Student: What are the two sequences?

Tutor: The target is a bacterial DUF4242 domain-containing protein: MHRYMVVRTFPAGALAGLDAAGKKAVNKCNSTHNVKWVYSYANADKTKTFCIYEGPNEQAIRDAAASNKIPVDDIIEIPVVLKPK

The starting binder is a nanobody, numbered sequentially along its chain: EVQLVESGGGLVQPGGSLRLSCAASGRTFSVYAYAWFRQAPGQEREFVAGIRVIGGTTLYADSVRGRFTNSRDNSKNTLYLQMNSLRAEDTAVYYCAADPDPKFHFFFLPRDVDYWGQGTLVTVSS

Co-folded model of the target and the binder:
């Protein structure tokens, strides 16, 4: 399992369906690809997201995104953790 | 396959109210997921309000929550968007949208919408 960051761009309002039911569906879809959503950061209007995943390889991350029908601007493997202390 | 016709747009003062209608024809109204989008000049279309097929959950963009109410009348194959407390920023062409995918959308992307209406203009001005 490897860690990836995915950059995405959305139109305004696109994430309005990401309530508890929407998140459950996303997590179930990701699990069929052996992909785990860890967390995401987004800008204030939720039009730019930085999503952290664990998965077996980059292709699995792309396949999970395609199955969820969400955009991918970039996928970056991020195996190194830099801590302030 | 479905055809969508929006109506009810017009000029309204700030703080006013307007009700939009979307008449759907063709396939059975109840098998589609429906949403309202809007497009201001120079902007991309943005999600406004939607209704999930499963469970009938109504969903709203943060910019309209508490001011707009989305509803549907299955006997008339018609969707309604009640817009209250209108502001200048609500000025846009409003579109009805339908998606025949039996799974409801969790992400409201205009590029994934299969059917659009022609739009109805709402202008909020003094």
């Amino acid at each position: 399992m490897h860690r990836y960051m995915v950059v995405r761009t959305f139109p305004a309002g696109a994430l309005a369906g990401l309530d508890a039911a929407g998140k459950k569906a996303v997590n179930k879809c990701n699990s069929t690809h052996n992909v785990k959503w860890v967390y995401s950061y987004a800008n204030a209007d939720k039009t730019k997201t930085f999503c952290i995943y664990e998965g077996p390889n980059e292709q699995a991350i792309r396949d999970a995104a395609a199955s969820n029908k969400i955009p991918v601007d970039d996928i970056i493997e991020i195996p190194v953790v830099l801590k302030p202390k | 396959e479905v055809q969508l016709v929006e109506s009810g747009g017009g000029l309204v003062q700030p703080g006013g109210s307007l009700r939009l209608s979307c008449a759907a024809s063709g396939r059975t109204f109840s098998v589609y997921a429906y949403a309202w989008f809007r497009q201001a000049p120079g902007q991309e279309r943005e999600f406004v309000a939607g209704i999930r097929v499963i469970g009938g959950t109504t969903l709203y963009a943060d910019s309209v929550r508490g001011r707009f109410t989305n509803s549907r009348d299955n006997s008339k194959n018609t969707l309604y968007l009640q817009m209250n407390s209108l502001r200048a920023e609500d000025t846009a062409v409003y579109y009805c949208a339908a998606d025949p995918d039996p799974k409801f959308h969790f992400f409201f992307l205009p590029r994934d919408v299969d059917y659009w209406g022609q739009g109805t203009l709402v202008t909020v001005s003094s």

Student: Where do they meet?

Tutor: The target offers a loop from F10 to D19, a helix carrying A21, G22, A25 and V26, and a stretch from S67 to P71. The binder covers these with CDR3, helped by CDR2 and the framework. All structures and changes in binding here are computed predictions rather than measurements.

Student: What does the first step, L109Y in CDR3, do?

Tutor: Predicted binding is reduced. Leucine packs against target F10 and P11, while tyrosine keeps only P11, and two framework contacts also go. The larger, more polar ring probably fits this spot less well.

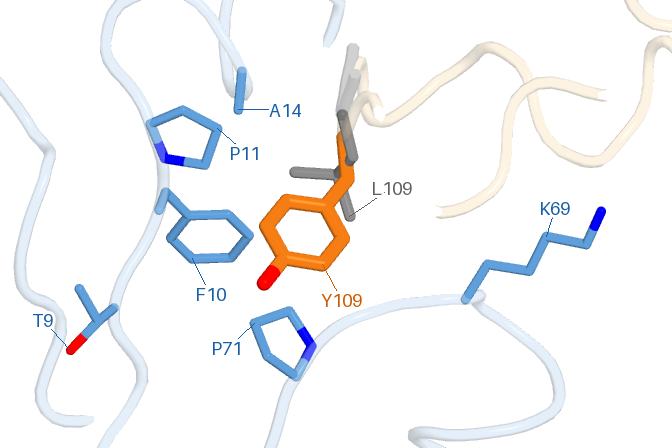
L109Y beside target F10 and P11, with the old side chain gray, the new one orange and target residues blue. Dashes in these pictures mark polar contacts in a single prediction; some don't hold up in repeat predictions, and the text doesn't count them.

Student: And D112S, also in CDR3?

Tutor: Predicted binding is essentially unchanged. Aspartate and serine both just graze target K69, so the charge seems to contribute little. We keep the starting design.

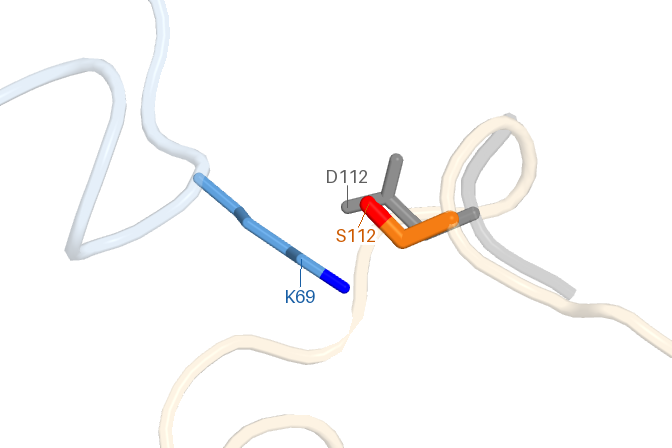
D112S with target K69.

Student: What about R52S in CDR2?

Tutor: That brings a large predicted loss. Arginine forms a salt bridge with target D19 and a hydrogen bond to the backbone of G17. Serine has neither its charge nor its reach, and the binder is no longer reliably placed on the target.

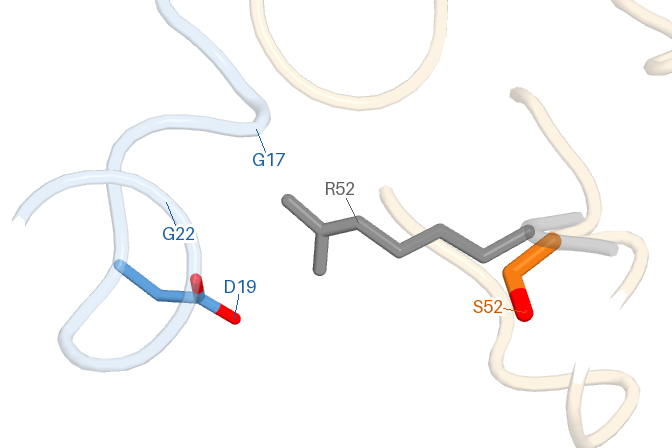
R52S with target G17, D19 and G22.

Student: How does F107H fare in CDR3?

Tutor: Predicted binding is sharply reduced. Phenylalanine nestles among target L15, L18, V26 and I70, a hydrophobic cluster. The histidine variant has no dependable binding geometry, presumably because a smaller, more polar ring suits those surroundings poorly.

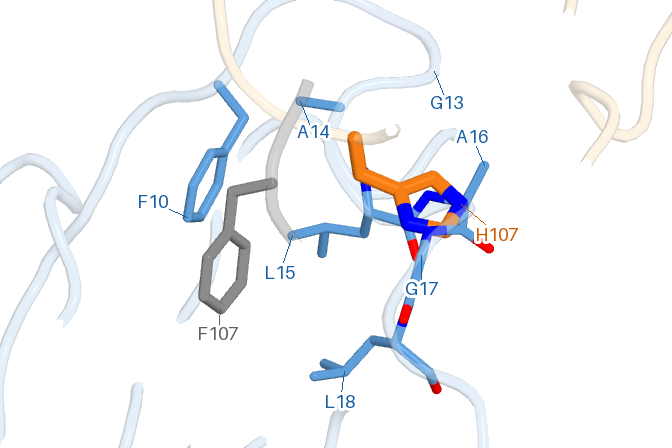
F107H, overlaid on the earlier design's pose, with target F10, L15 and L18.

Student: And D101Y, earlier in that loop?

Tutor: There is no real predicted change, and it is not kept. The salt bridge to target K69 disappears, and tyrosine finds no lasting partner. However, binder H105 now touches K69 and binder F108 touches target G17, which may compensate.

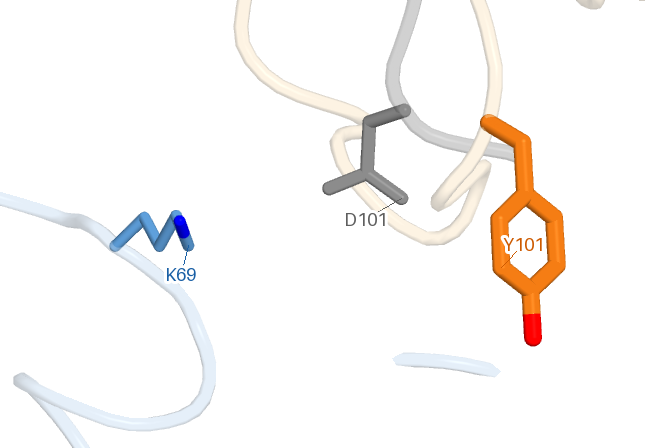
D101Y with target K69.

Student: What happens with D112N?

Tutor: Predicted binding is improved, and this becomes the working design. Where aspartate hardly reaches target K69, asparagine rests against it and hydrogen-bonds to its backbone. Binder K103 also picks up target S67 and N68, though a few contacts elsewhere fade. Since serine also removes the charge without benefit, the gain probably comes from a well-placed amide.

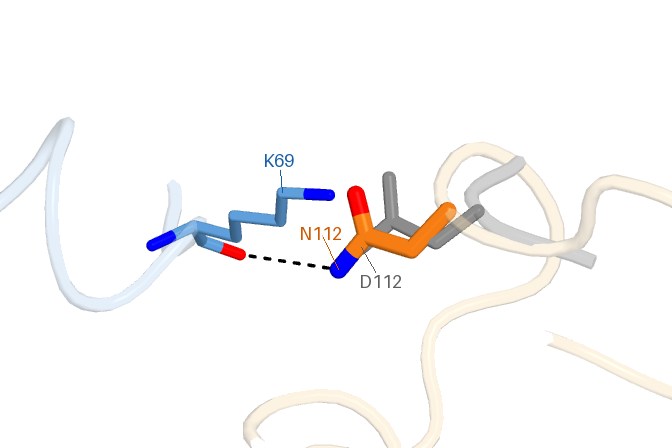
D112N with target K69.

Student: With N112 in place, what does F107Y do?

Tutor: It leaves predicted binding about level, so F107 stays. Tyrosine keeps all four hydrophobic partners and adds target F10 and N68, while binder D101 and K103 each lose a contact. Taken with histidine, this suggests that the cluster favors a six-membered aromatic ring and has room for a hydroxyl.

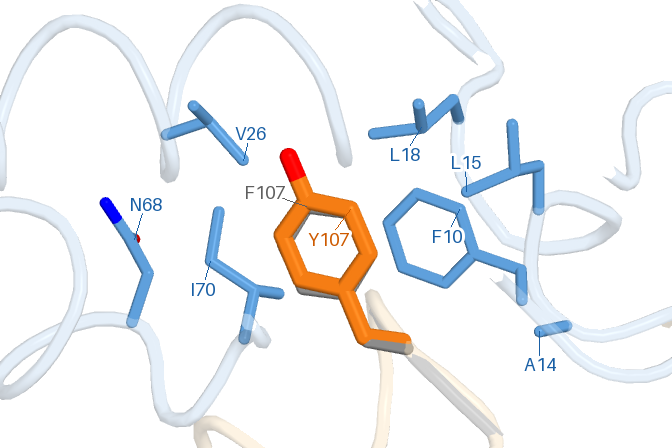
F107Y among target F10, L15, L18, V26, N68 and I70.

Student: And next door, F108L?

Tutor: Predicted binding is again unchanged, and we keep F108. Both residues lie against target A14 and A16 and make a backbone-to-backbone hydrogen bond with A14. That bond needs no ring, and leucine apparently covers the small alanines well enough.

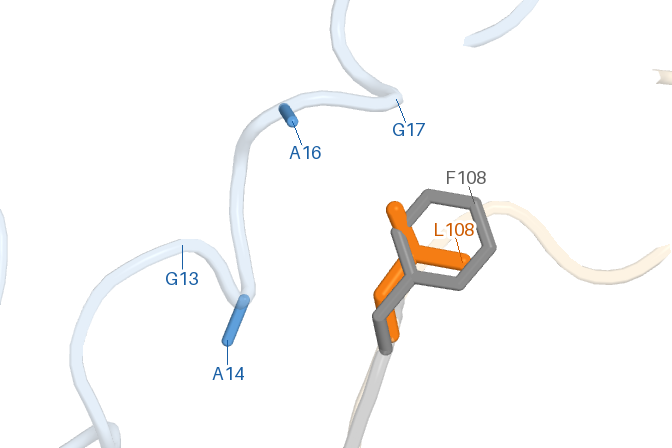
F108L with target A14 and A16.

Student: Does F108I behave the same way?

Tutor: No, it gives a predicted loss. The hydrogen bond and packing with target A14 survive, but contact with A16 goes. Changes elsewhere largely match those with leucine, so the likely cause is shape: isoleucine branches close to the backbone and may not extend over A16.

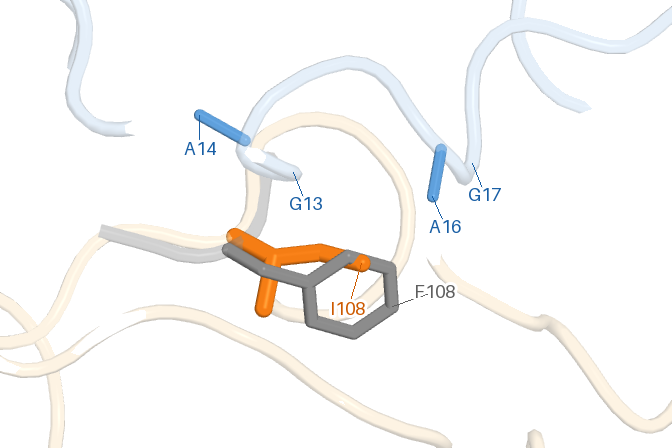
F108I with target A14 and A16.

Student: What about F106D, also in CDR3?

Tutor: The predicted loss is large. Phenylalanine lies on the target helix at G22 and A25, and with aspartate no convincing complex emerges. Those small nonpolar residues offer a negative charge no partner, so burying it there is probably costly.

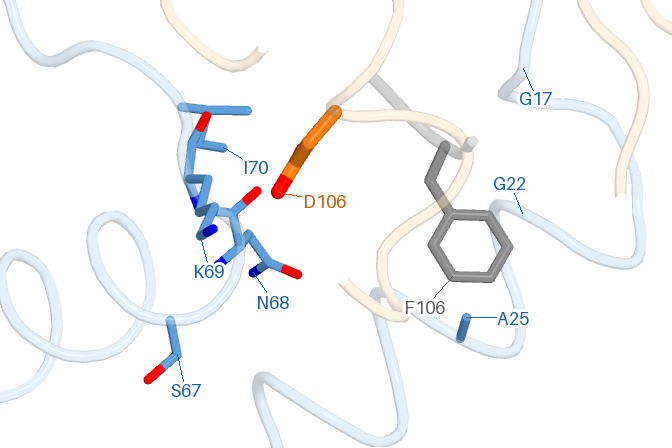
F106D, overlaid on the earlier design's pose, with target G22 and A25.

Student: Back in CDR2, how does R52N do?

Tutor: Predicted binding is greatly reduced. Both of arginine's links, to target G17 and D19, vanish, and neighboring binder L59 comes off G17 too. Asparagine can donate hydrogen bonds, but it is neutral and probably too short to do so here.

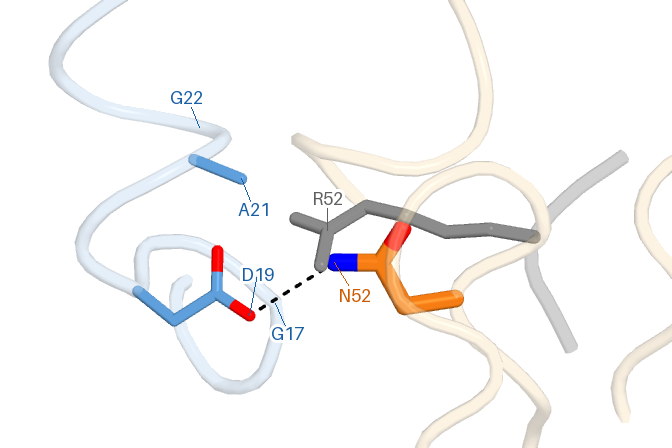
R52N with target G17, D19, A21 and G22.

Student: And H105S in CDR3?

Tutor: It yields a predicted gain and joins N112 in the working design. Histidine and serine each only brush target G17, and nothing shifts elsewhere, so the contacts do not explain it. An effect on the loop's own shape is possible, but that is a guess.

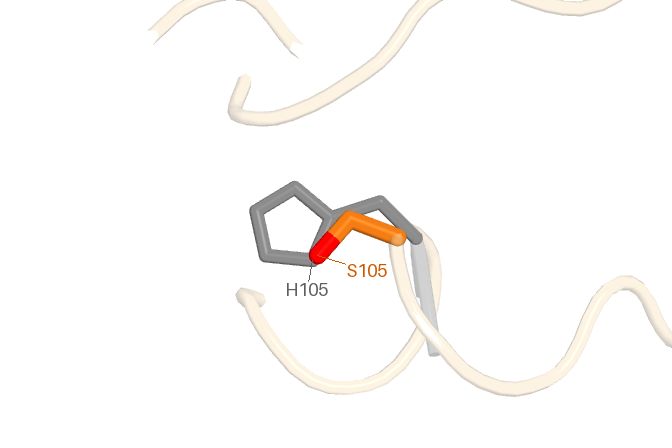
H105S, with no target residue near enough to be drawn.

Student: What does L109I do?

Tutor: Predicted binding is improved, so the working design takes this mutation too. Isoleucine keeps leucine's contacts with target F10 and P11 and adds I70. Binder P110 regains P11, and framework F47 regains its backbone hydrogen bond with target A12, although binder N112 loses its packing on K69. Unlike tyrosine, this compact branched side chain seems to fit between the two target loops.

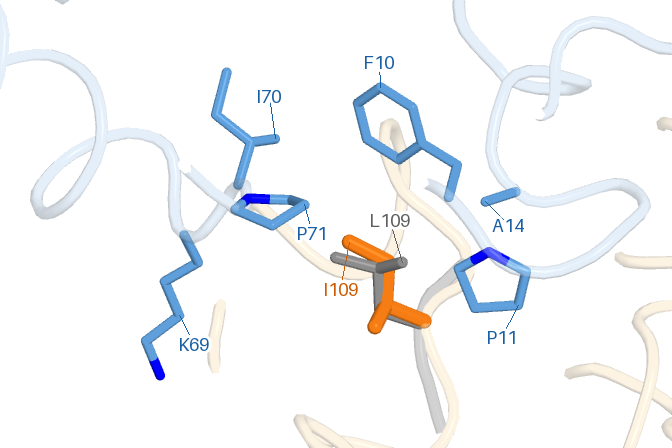
L109I with target F10, P11 and I70.

Student: How about isoleucine in CDR2, with R52I?

Tutor: Predicted binding falls a long way. Isoleucine can form neither the salt bridge to target D19 nor the side-chain hydrogen bond to G17, and it holds no stable contact. Binder F108 also slips from target A16 and G17 toward A14, suggesting that arginine helps seat CDR3.

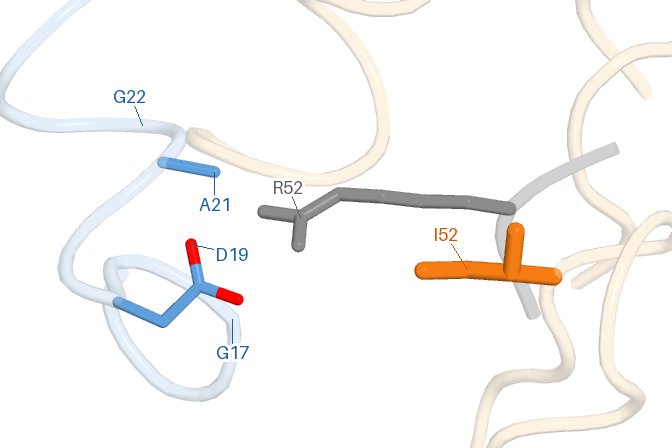
R52I with target G17, D19, A21 and G22.

Student: And R52L?

Tutor: This too is a large predicted loss. Leucine makes no persistent contact in place of arginine's two bonds, and binder F108 shifts in the same way. With polar and hydrophobic replacements faring alike, the position appears to need length and positive charge, though these mutations do not separate the two.

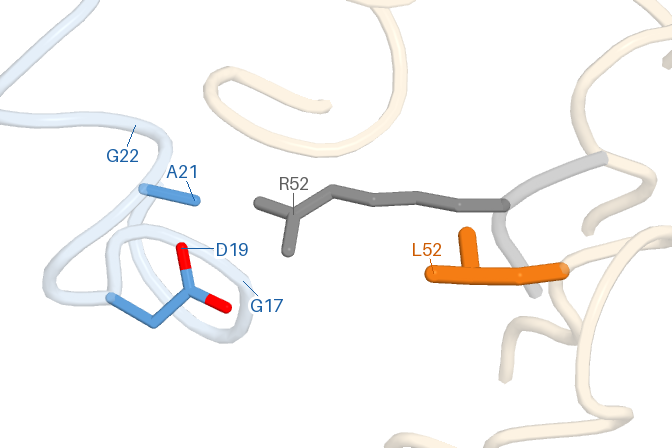
R52L with target G17, D19, A21 and G22.

Student: What does D101Q give?

Tutor: Predicted binding is reduced, so D101 remains. Aspartate packs against target K69 and pairs with its charge, whereas glutamine scarcely meets it. Yet tyrosine drops the same salt bridge without penalty in the starting design, so charge alone is not the explanation. Tyrosine's compensating contacts, or the mutations adopted since, may account for the difference.

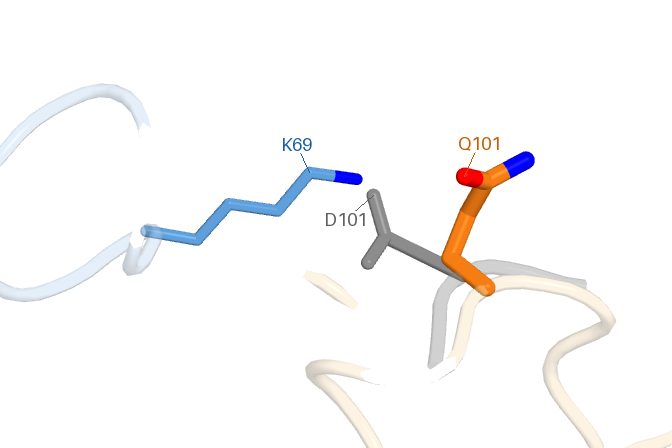
D101Q with target K69.

Student: And F106Q?

Tutor: Predicted binding is about the same, and F106 is retained. Phenylalanine now covers target A21, G22 and A25, while glutamine keeps only A25. New contacts elsewhere, including binder F107 with target F10, may offset that. A ring is therefore not required, and aspartate's large predicted loss more likely reflects its charge or shortness.

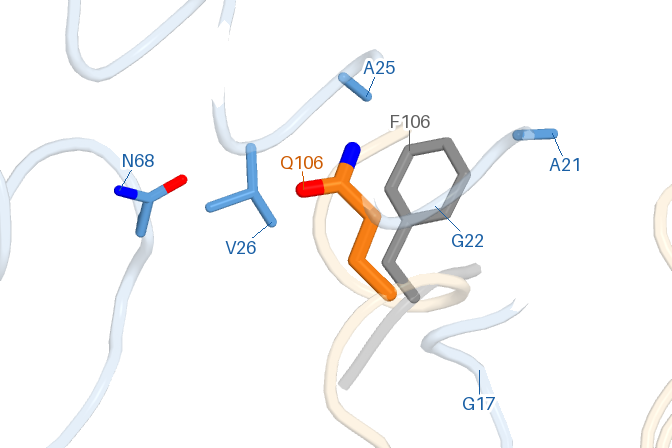
F106Q with target A21, G22 and A25.

Student: Which design is best overall?

Tutor: The one carrying H105S/L109I/D112N. Its predicted binding is greatly improved over the start, and its interface is modelled with confidence: EVQLVESGGGLVQPGGSLRLSCAASGRTFSVYAYAWFRQAPGQEREFVAGIRVIGGTTLYADSVRGRFTNSRDNSKNTLYLQMNSLRAEDTAVYYCAADPDPKFSFFFIPRNVDYWGQGTLVTVSS

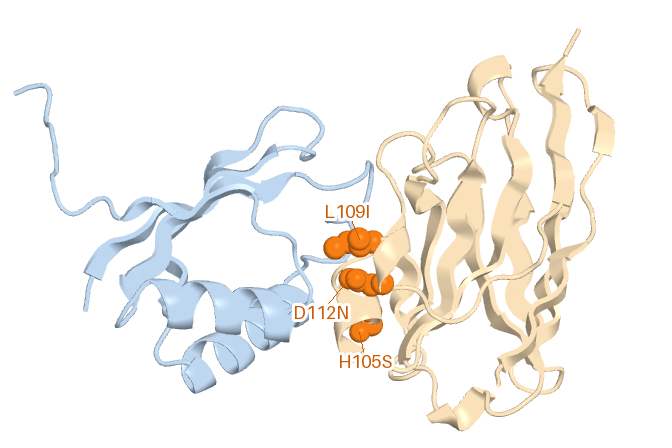
The final complex, with the target pale blue, the binder pale orange and the side chains at 105, 109 and 112 as orange spheres.

Student: So what does this target want from a binder?

Tutor: The predictions favor two anchors: arginine at binder position 52, reaching target D19 and the G17 backbone, and phenylalanine or tyrosine at 107, set among target L15, L18, V26 and I70. Around them, they favor isoleucine at 109 against target F10, P11 and I70, and phenylalanine or leucine at 108 over target A16. Target K69 is best served by asparagine at 112, with aspartate a reasonable choice at 101. Position 106 accepts phenylalanine or glutamine, and serine is preferred to histidine at 105 for unclear reasons.

They argue most strongly against short neutral residues at 52, histidine at 107 and aspartate at 106, and also against tyrosine at 109, isoleucine at 108 and glutamine at 101.